# Mutating a minibinder against TRNase Z TRZ1-like

The target was TRNase Z TRZ1-like, from Pentapetalae.

Target sequence: MSSRARLVLGYVVYSVKQKLKQEYAGLSGREIRDLRLSGVEGRQIFVVAVTNTITVPEIAFTGDTMSDFIADSDNVDVLRAKILILESTFINDTVTVEDAKEYGHTHLSEIVGYADKFQNKAILLIHFSARHKREEIEAAVSALEPPLSGRVFALTQGF

Starting minibinder: DDDDDDSSSFTVILSNEGGNPSLTIKSDDGETLEFPNEKAAKKAVKKYRKENGIDDDEEVVMTMSLFELAMFLVKYPSQ

This is the structural model for those sequences.
Amino acid sequence: MSSRARLVLGYVVYSVKQKLKQEYAGLSGREIRDLRLSGVEGRQIFVVAVTNTITVPEIAFTGDTMSDFIADSDNVDVLRAKILILESTFINDTVTVEDAKEYGHTHLSEIVGYADKFQNKAILLIHFSARHKREEIEAAVSALEPPLSGRVFALTQGF
Amino acid sequence: DDDDDDSSSFTVILSNEGGNPSLTIKSDDGETLEFPNEKAAKKAVKKYRKENGIDDDEEVVMTMSLFELAMFLVKYPSQ
């Protein structure tokens, strides 16, 4: 199925880490070293890999996009990044969700409707429409309920 | 396993060597995180220095939590 969704600008910042394989948890540093070296046998050299390489999504930025990215399985890392920077151009009934989608922007009620999908530790909302007053934005965010309450922050610098 | 790095810190370095502003972010284990937009990084360095009255030849080194880093990235290289 083809979609009209547009992702204009977005990225995920990752940390790349080495984590000891679970099967070797509890071994001493010497035991790990000895295990790594045990791969030399005869004239063949085997490298015993004792760690897995893991990528940790730290910060995700979705850019100027519609809410459709939330349902897309290709965007799991966006929803599990420790911090998500997410635009929420429209925050109340002055613009409908349908109109926000036509404009290519996200409405706060869509974020609320997908609240269970966000595994992020913090969500920073940005890019509010100039039609909204700072007080309206702050009130809308303060009114959020679990599981979003306490995790969502409106960045209103310049309003 | 579920290693929780809630206390992770990041080192943010603003440099202006040879009049070429740059932004470097390092994790607490020394890995450099690459900021994906060089033009935005240069604008952020210039803006930060101007707002804080920092001479062009000074290197700025800051330690930030993950949350502080995200807010910095929104404020400065948000173009």

All structures and binding effects described here were predicted by computer, and none was measured experimentally.

## Step 1: E31F

The binder's loop residue E31 became phenylalanine. It had no reliable contacts, since the starting design could not be placed confidently on the target. Predicted binding was essentially unchanged. F31 lay against target V16 and Q18, apparently to little benefit, and the starting design remained the incumbent, the best design so far.

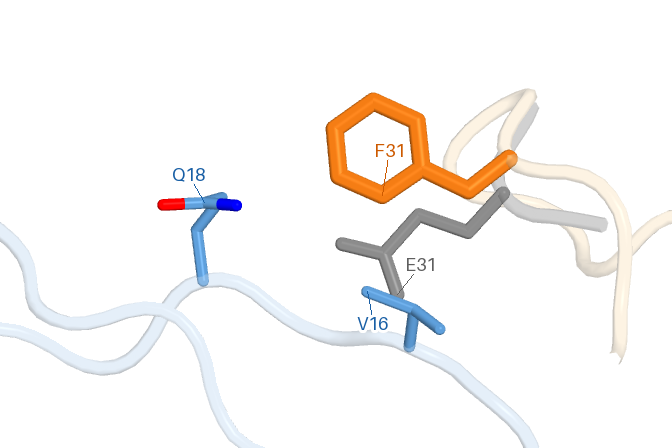
E31F near target V16 and Q18, with the old binder laid onto the new pose (old side chain gray, new one orange, target residues blue). Each close-up shows one of several predicted models, with close polar atoms joined by dashes; the discussion ignores those that don't recur across predictions.

## Step 2: V74A

V74, in the binder's second helix, likewise had no dependable contacts and was trimmed to alanine. The mutation was predicted to improve binding, and this variant became the incumbent. A74 rested on I85 in a target strand. The smaller side chain probably let the helix settle closer to that hydrophobic surface.

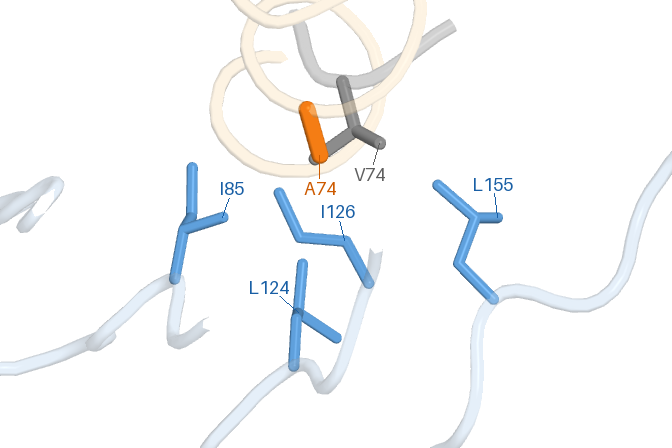
V74A with target I85, L124, I126 and L155.

## Step 3: L69Y

On the same helix, L69 packed against target I59. Replacing it with tyrosine was predicted to weaken binding and was not carried forward. The model no longer found a reliable binding position, suggesting that a rigid ring with a polar tip fitted against I59 less well than leucine.

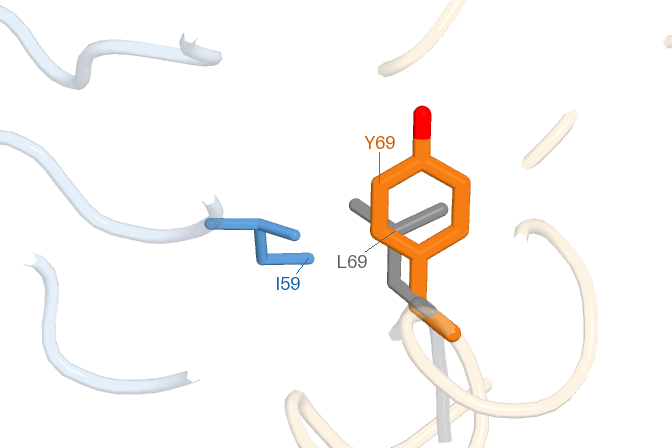
L69Y with target I59.

## Step 4: E34Y

Binder loop residue E34, which made no consistent contact, was changed to tyrosine. By the model, the variant was about as likely to bind as the incumbent, which stayed in place. Y34 formed a backbone-to-backbone hydrogen bond with target Y14, but such a bond does not require a tyrosine side chain.

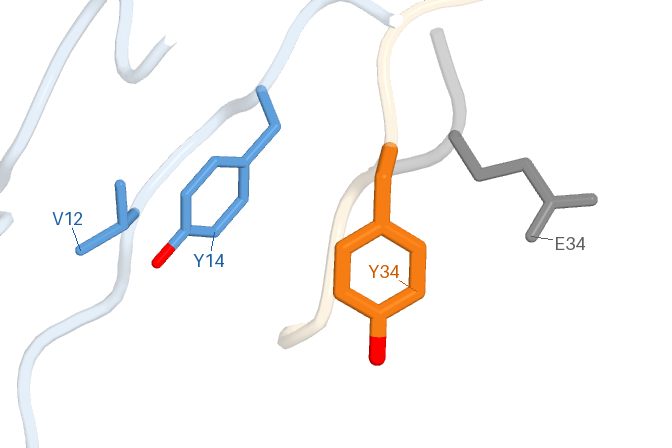
E34Y near target V12 and Y14, with the old binder laid onto the new pose.

## Step 5: P36D

Further along that loop, P36 also lacked a steady partner. Aspartate here was predicted to strengthen binding greatly, and the mutation was kept.

D36 packed against target Y11, V12 and Y14, and hydrogen-bonded to the V12 backbone through both its own backbone and its side chain. Nearby, binder L33 gained contact with target Y14 and S15, and binder N37 bonded to the backbone of target G10. Proline has no backbone NH to donate and restricts the chain's shape, so replacing it with a short polar residue probably allowed the loop to pair with the target strand.

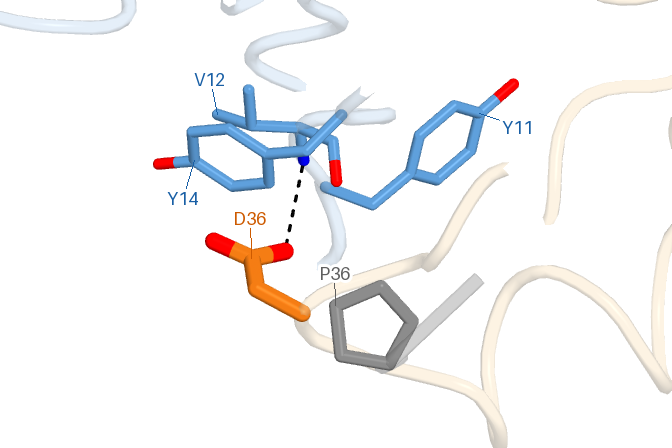
P36D near target Y11, V12 and Y14, with the old binder laid onto the new pose.

## Step 6: L33Y and A70T

Two binder residues changed together: L33, in the loop against target V13, Y14 and S15, and A70, in the second helix against target I59 and I83. The pair was predicted to impair binding severely and was discarded.

Y33 kept the leucine's partners and added target E58, while T70 touched I83 and I85 but left I59. Binder E31 and T32 gained contacts with target K17 and V16, respectively, but binder F67 lost target I83 and F153. The added bulk may have displaced the helix, though neither mutation could be blamed individually.

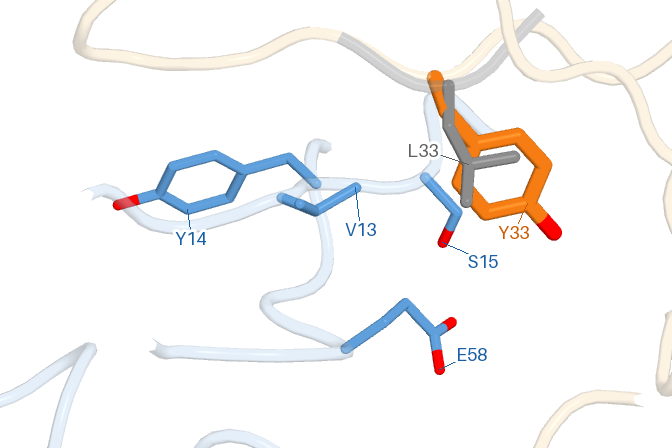
L33Y with target V13, Y14, S15 and E58.

## Step 7: A41I

A41, in the binder's first helix, had no stable contact with the target. Isoleucine was expected neither to help nor to hurt, so the incumbent stood. I41 reached target Y11 while binder A40 lost its contact with that residue, so one interaction seemed simply to replace another.

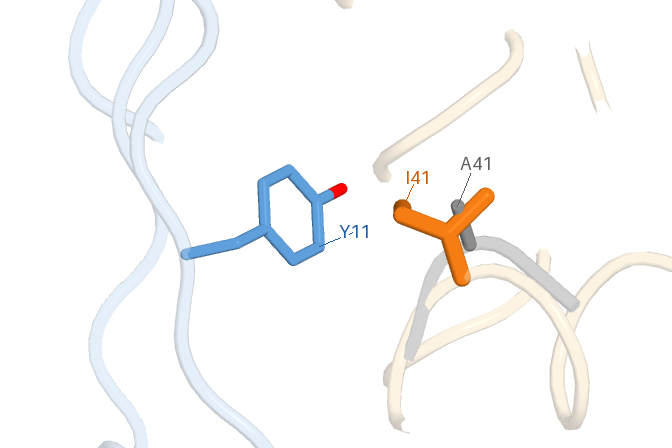
A41I with target Y11.

## Step 8: E34R and L69M

In the incumbent's loop, E34 now shared a backbone hydrogen bond with target Y14, while helical L69 lay against target I59. With arginine and methionine in these positions, the design was far less likely to bind, by the model, and was dropped. Its placement became uncertain. The reversed charge or the loss of leucine's branched shape could have been responsible.

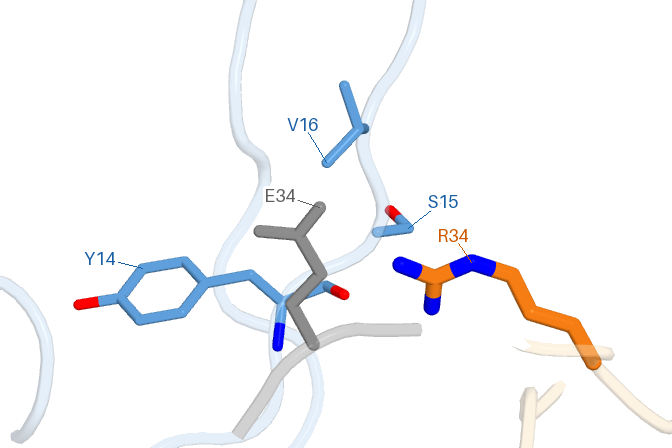
E34R near target Y14, S15 and V16, with the variant laid onto the earlier design's pose.

## Step 9: D36A and L73M

This step paired alanine at D36, the loop residue bonded to target V12 and packed against Y11 and Y14, with methionine at L73, which touched target Y11 and I59 from the second helix. Predicted binding weakened sharply, and the incumbent was retained.

M73 kept its partners and added V13, but A36 only grazed Y11 and V12, without hydrogen bonds. Binder L33, N37 and A40 lost their contacts with target Y14, G10 and Y11, respectively. This hinted that aspartate offered more than the mere absence of proline, although L73M may have contributed.

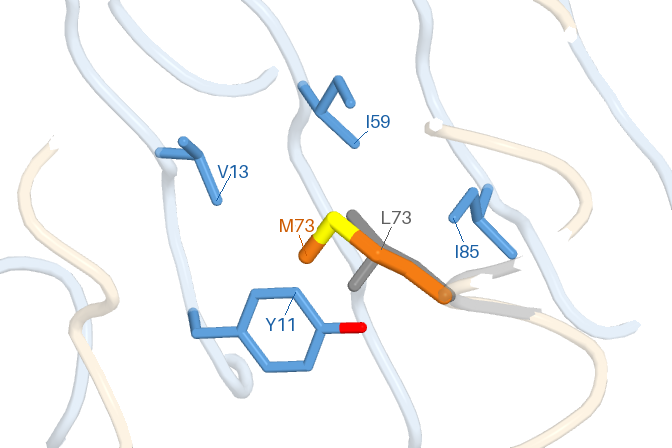
L73M with target Y11, V13, I59 and I85.

## Step 10: E31L and A74L

Leucine replaced both E31, which brushed target V16 from the loop, and A74, which sat on target I85 from the second helix. The combination was expected to hurt binding badly and was rejected. No dependable binding arrangement remained. Crowding at position 74 would fit the earlier preference for alanine over valine, but the two mutations were not separated.

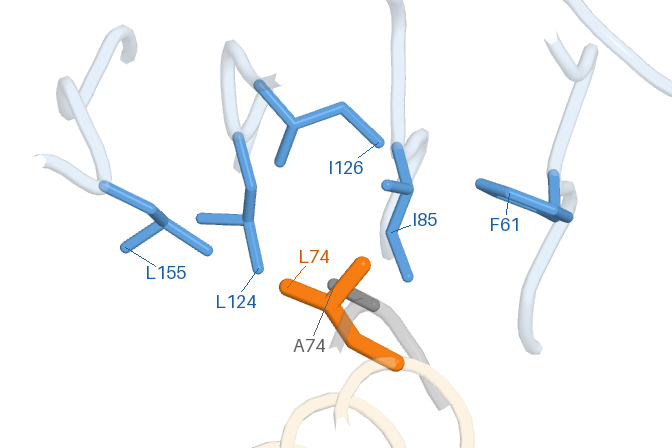
A74L with target F61, I85, L124, I126 and L155.

## Step 11: A70D

Binder A70 packed between target I59 and I83. Aspartate in its place was predicted to impair binding greatly, so alanine stayed. The model could not position the variant with confidence. A carboxylate pressed between isoleucines would lose its surrounding water without gaining a polar partner, which was the likely cost.

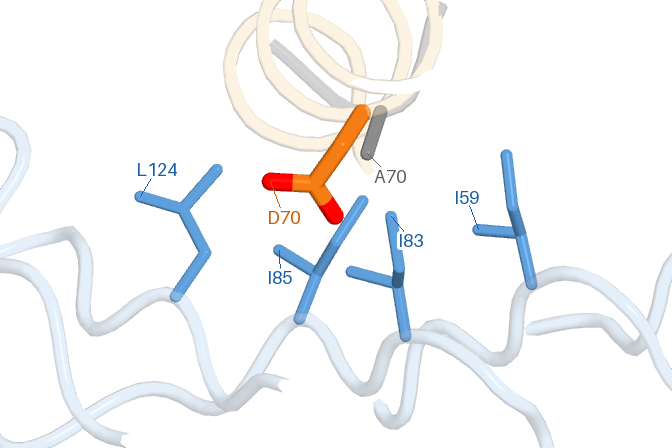
A70D near target I59, I83, I85 and L124, with the variant laid onto the earlier design's pose.

## Step 12: F35T

F35 in the binder loop lay against target Y11 and V13. Changing it to threonine made the design much less likely to bind, by the model, and the change was not kept. T35 hydrogen-bonded to the backbone of target V12 but lost the packing on either side. That bond evidently could not replace the broad hydrophobic surface of the ring.

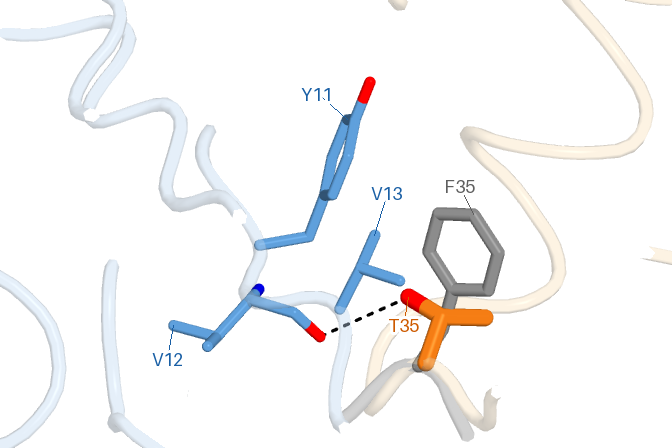
F35T with target Y11, V12 and V13.

## Step 13: L69Y

Tyrosine was tried again at binder L69, still in contact with target I59, this time with D36 present. A large loss of binding was predicted, and the incumbent held. The variant again had no trustworthy placement, suggesting that a better-paired loop could not compensate for a poor fit at the helix.

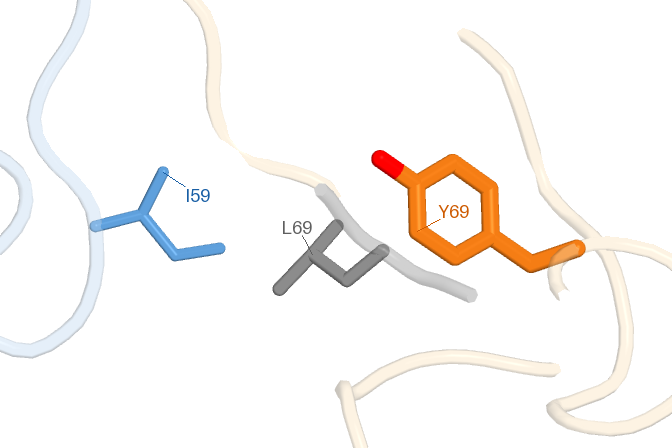
L69Y near target I59, with the variant laid onto the earlier design's pose.

## Step 14: N37A

Binder N37, which hydrogen-bonded to the backbone of G10 in a target loop, became alanine. This was predicted to weaken binding substantially and was set aside. A37 touched target Y11, but the G10 bond disappeared, and binder D36 lost its packing and backbone pairing with target V12. The asparagine's amide probably pinned this end of the loop, holding its neighbor in register.

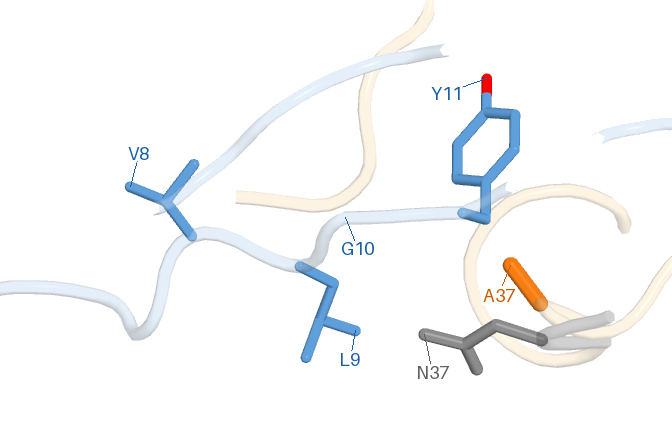
N37A with target V8, L9, G10 and Y11.

## Step 15: L69Q

Glutamine was next substituted for L69, the helical residue against target I59. It was expected to hurt binding considerably, and leucine was retained. The complex could not be modelled with confidence. Taken with the tyrosine and methionine variants, this suggested that the position favored a branched, nonpolar side chain.

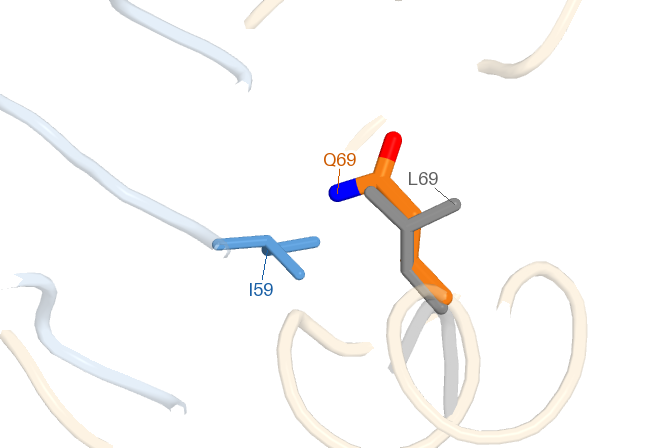
L69Q with target I59.

## Step 16: L66V

L66, in the binder's second helix, contacted target I59, K82 and I83. Shortening it to valine was predicted to impair binding markedly, leaving the incumbent unchanged. V66 touched the same residues, but binder F67 lost target F153. Valine is shorter and less suited to helices, so it may have shifted the helix, though the contacts only partly explained so large an effect.

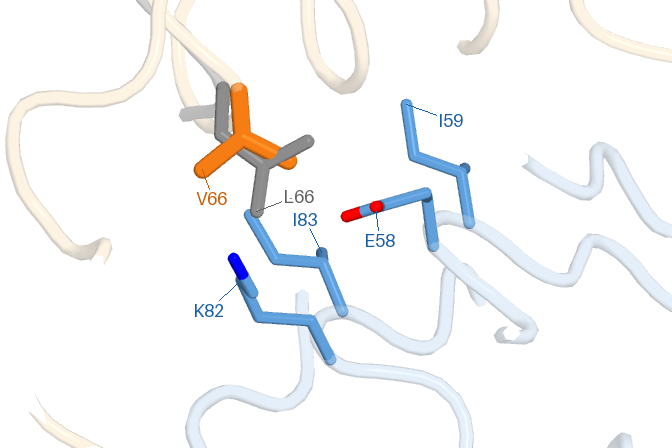
L66V with target E58, I59, K82 and I83.

## Step 17: E31S and E34Y

Both mutations removed a glutamate from the binder loop, where E31 skimmed target V16 and E34 paired with the backbone of target Y14. Together they were predicted to improve binding, producing a new incumbent.

S31 remained only marginally in contact with V16. Y34 kept the backbone bond and also packed against Y14. That packing may have helped once the loop was anchored, but E34Y alone had made no predicted difference in step 4, and the credit could not be assigned to either mutation.

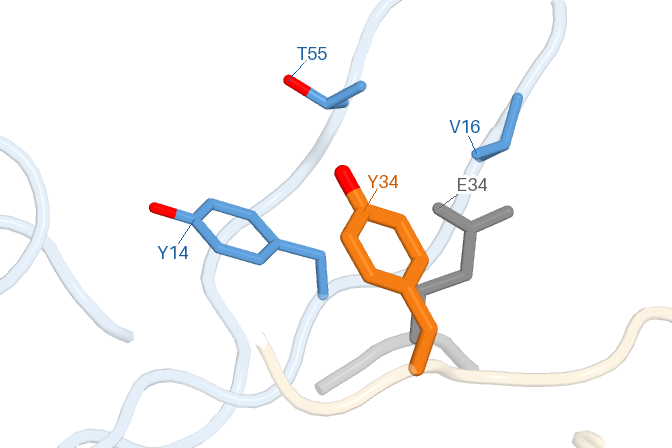
E34Y with target Y14, V16 and T55.

## Step 18: P77A

P77, at the end of the binder's second helix, made only glancing contact with target H127. With alanine there, the design was more likely to bind, by the model, and became the incumbent.

A77 packed against target Y11, and binder S78 gained a hydrogen bond to Y11 and contact with target F61. Binder D29 formed a salt bridge with target K17, while binder K75 lost its hydrogen bond to target Q157. Removing proline probably let the helix end adopt a shape that better met Y11.

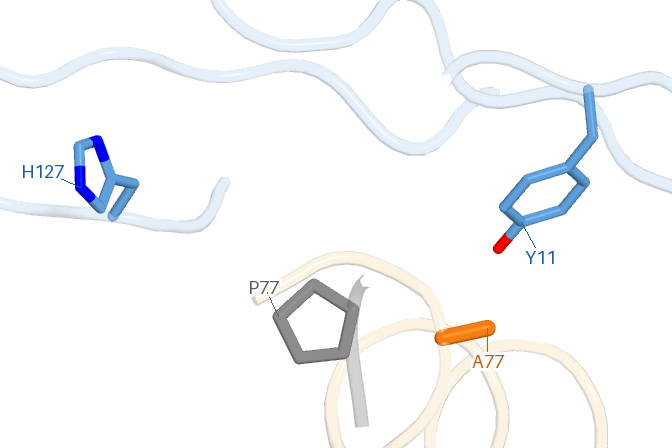
P77A with target Y11 and H127.

## Step 19: Q79A

The binder's terminal residue, Q79, had no persistent contact and was replaced by alanine. Predicted binding stayed about the same, and the incumbent was kept. A79 scarcely reached target H127, consistent with a position outside the main interface.

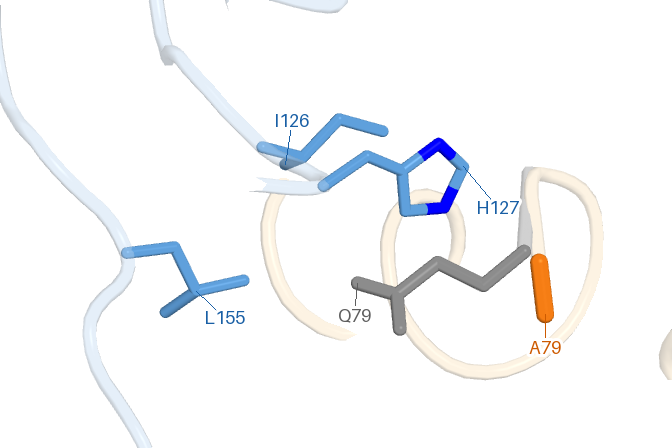
Q79A with target I126, H127 and L155.

## What the predictions favored

The best design was the incumbent from step 18, carrying E31S, E34Y, P36D, V74A and P77A. It had a confidently modelled interface and was predicted to bind far better than the starting design.

Final minibinder: DDDDDDSSSFTVILSNEGGNPSLTIKSDDGSTLYFDNEKAAKKAVKKYRKENGIDDDEEVVMTMSLFELAMFLAKYASQ

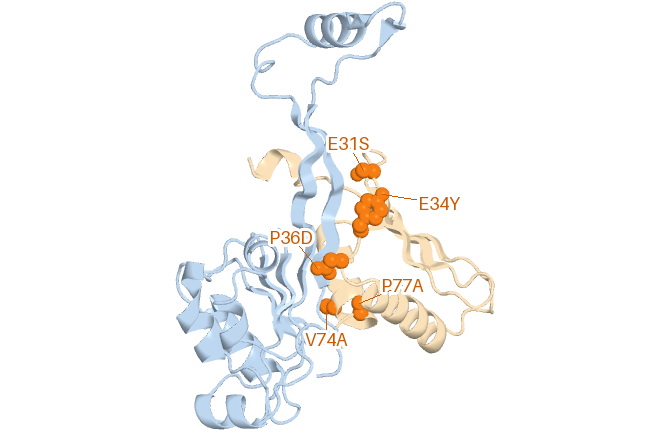
The whole final complex, with the target pale blue, the binder pale orange and side chains that differ from the start shown as orange spheres.

The predictions favored a binder that engaged two parts of the target. Along the target's Y11 to V16 strand, binder residues 33 to 37 combined backbone pairing with side-chain packing. This stretch suited an aromatic ring at 35, aspartate at 36 and asparagine at 37 to bond with the target backbone at V8 and G10. Leucine at 33 and tyrosine at 34 added packing, although their individual benefits were less certain.

Against the hydrophobic surface of target I59, I83, I85 and F153, the predictions favored a close-fitting helix: leucines at 66 and 69 and small alanines at 70 and 74, accompanied by F67 and L73. Target Y11 linked the two regions, meeting both the loop and binder L73, A77 and S78.

The features to avoid, by the model, were proline at 36 or 77, charge at 70, extra bulk at 74, a shorter side chain at 66, tyrosine or glutamine at 69, and loss of the ring at 35 or the amide at 37.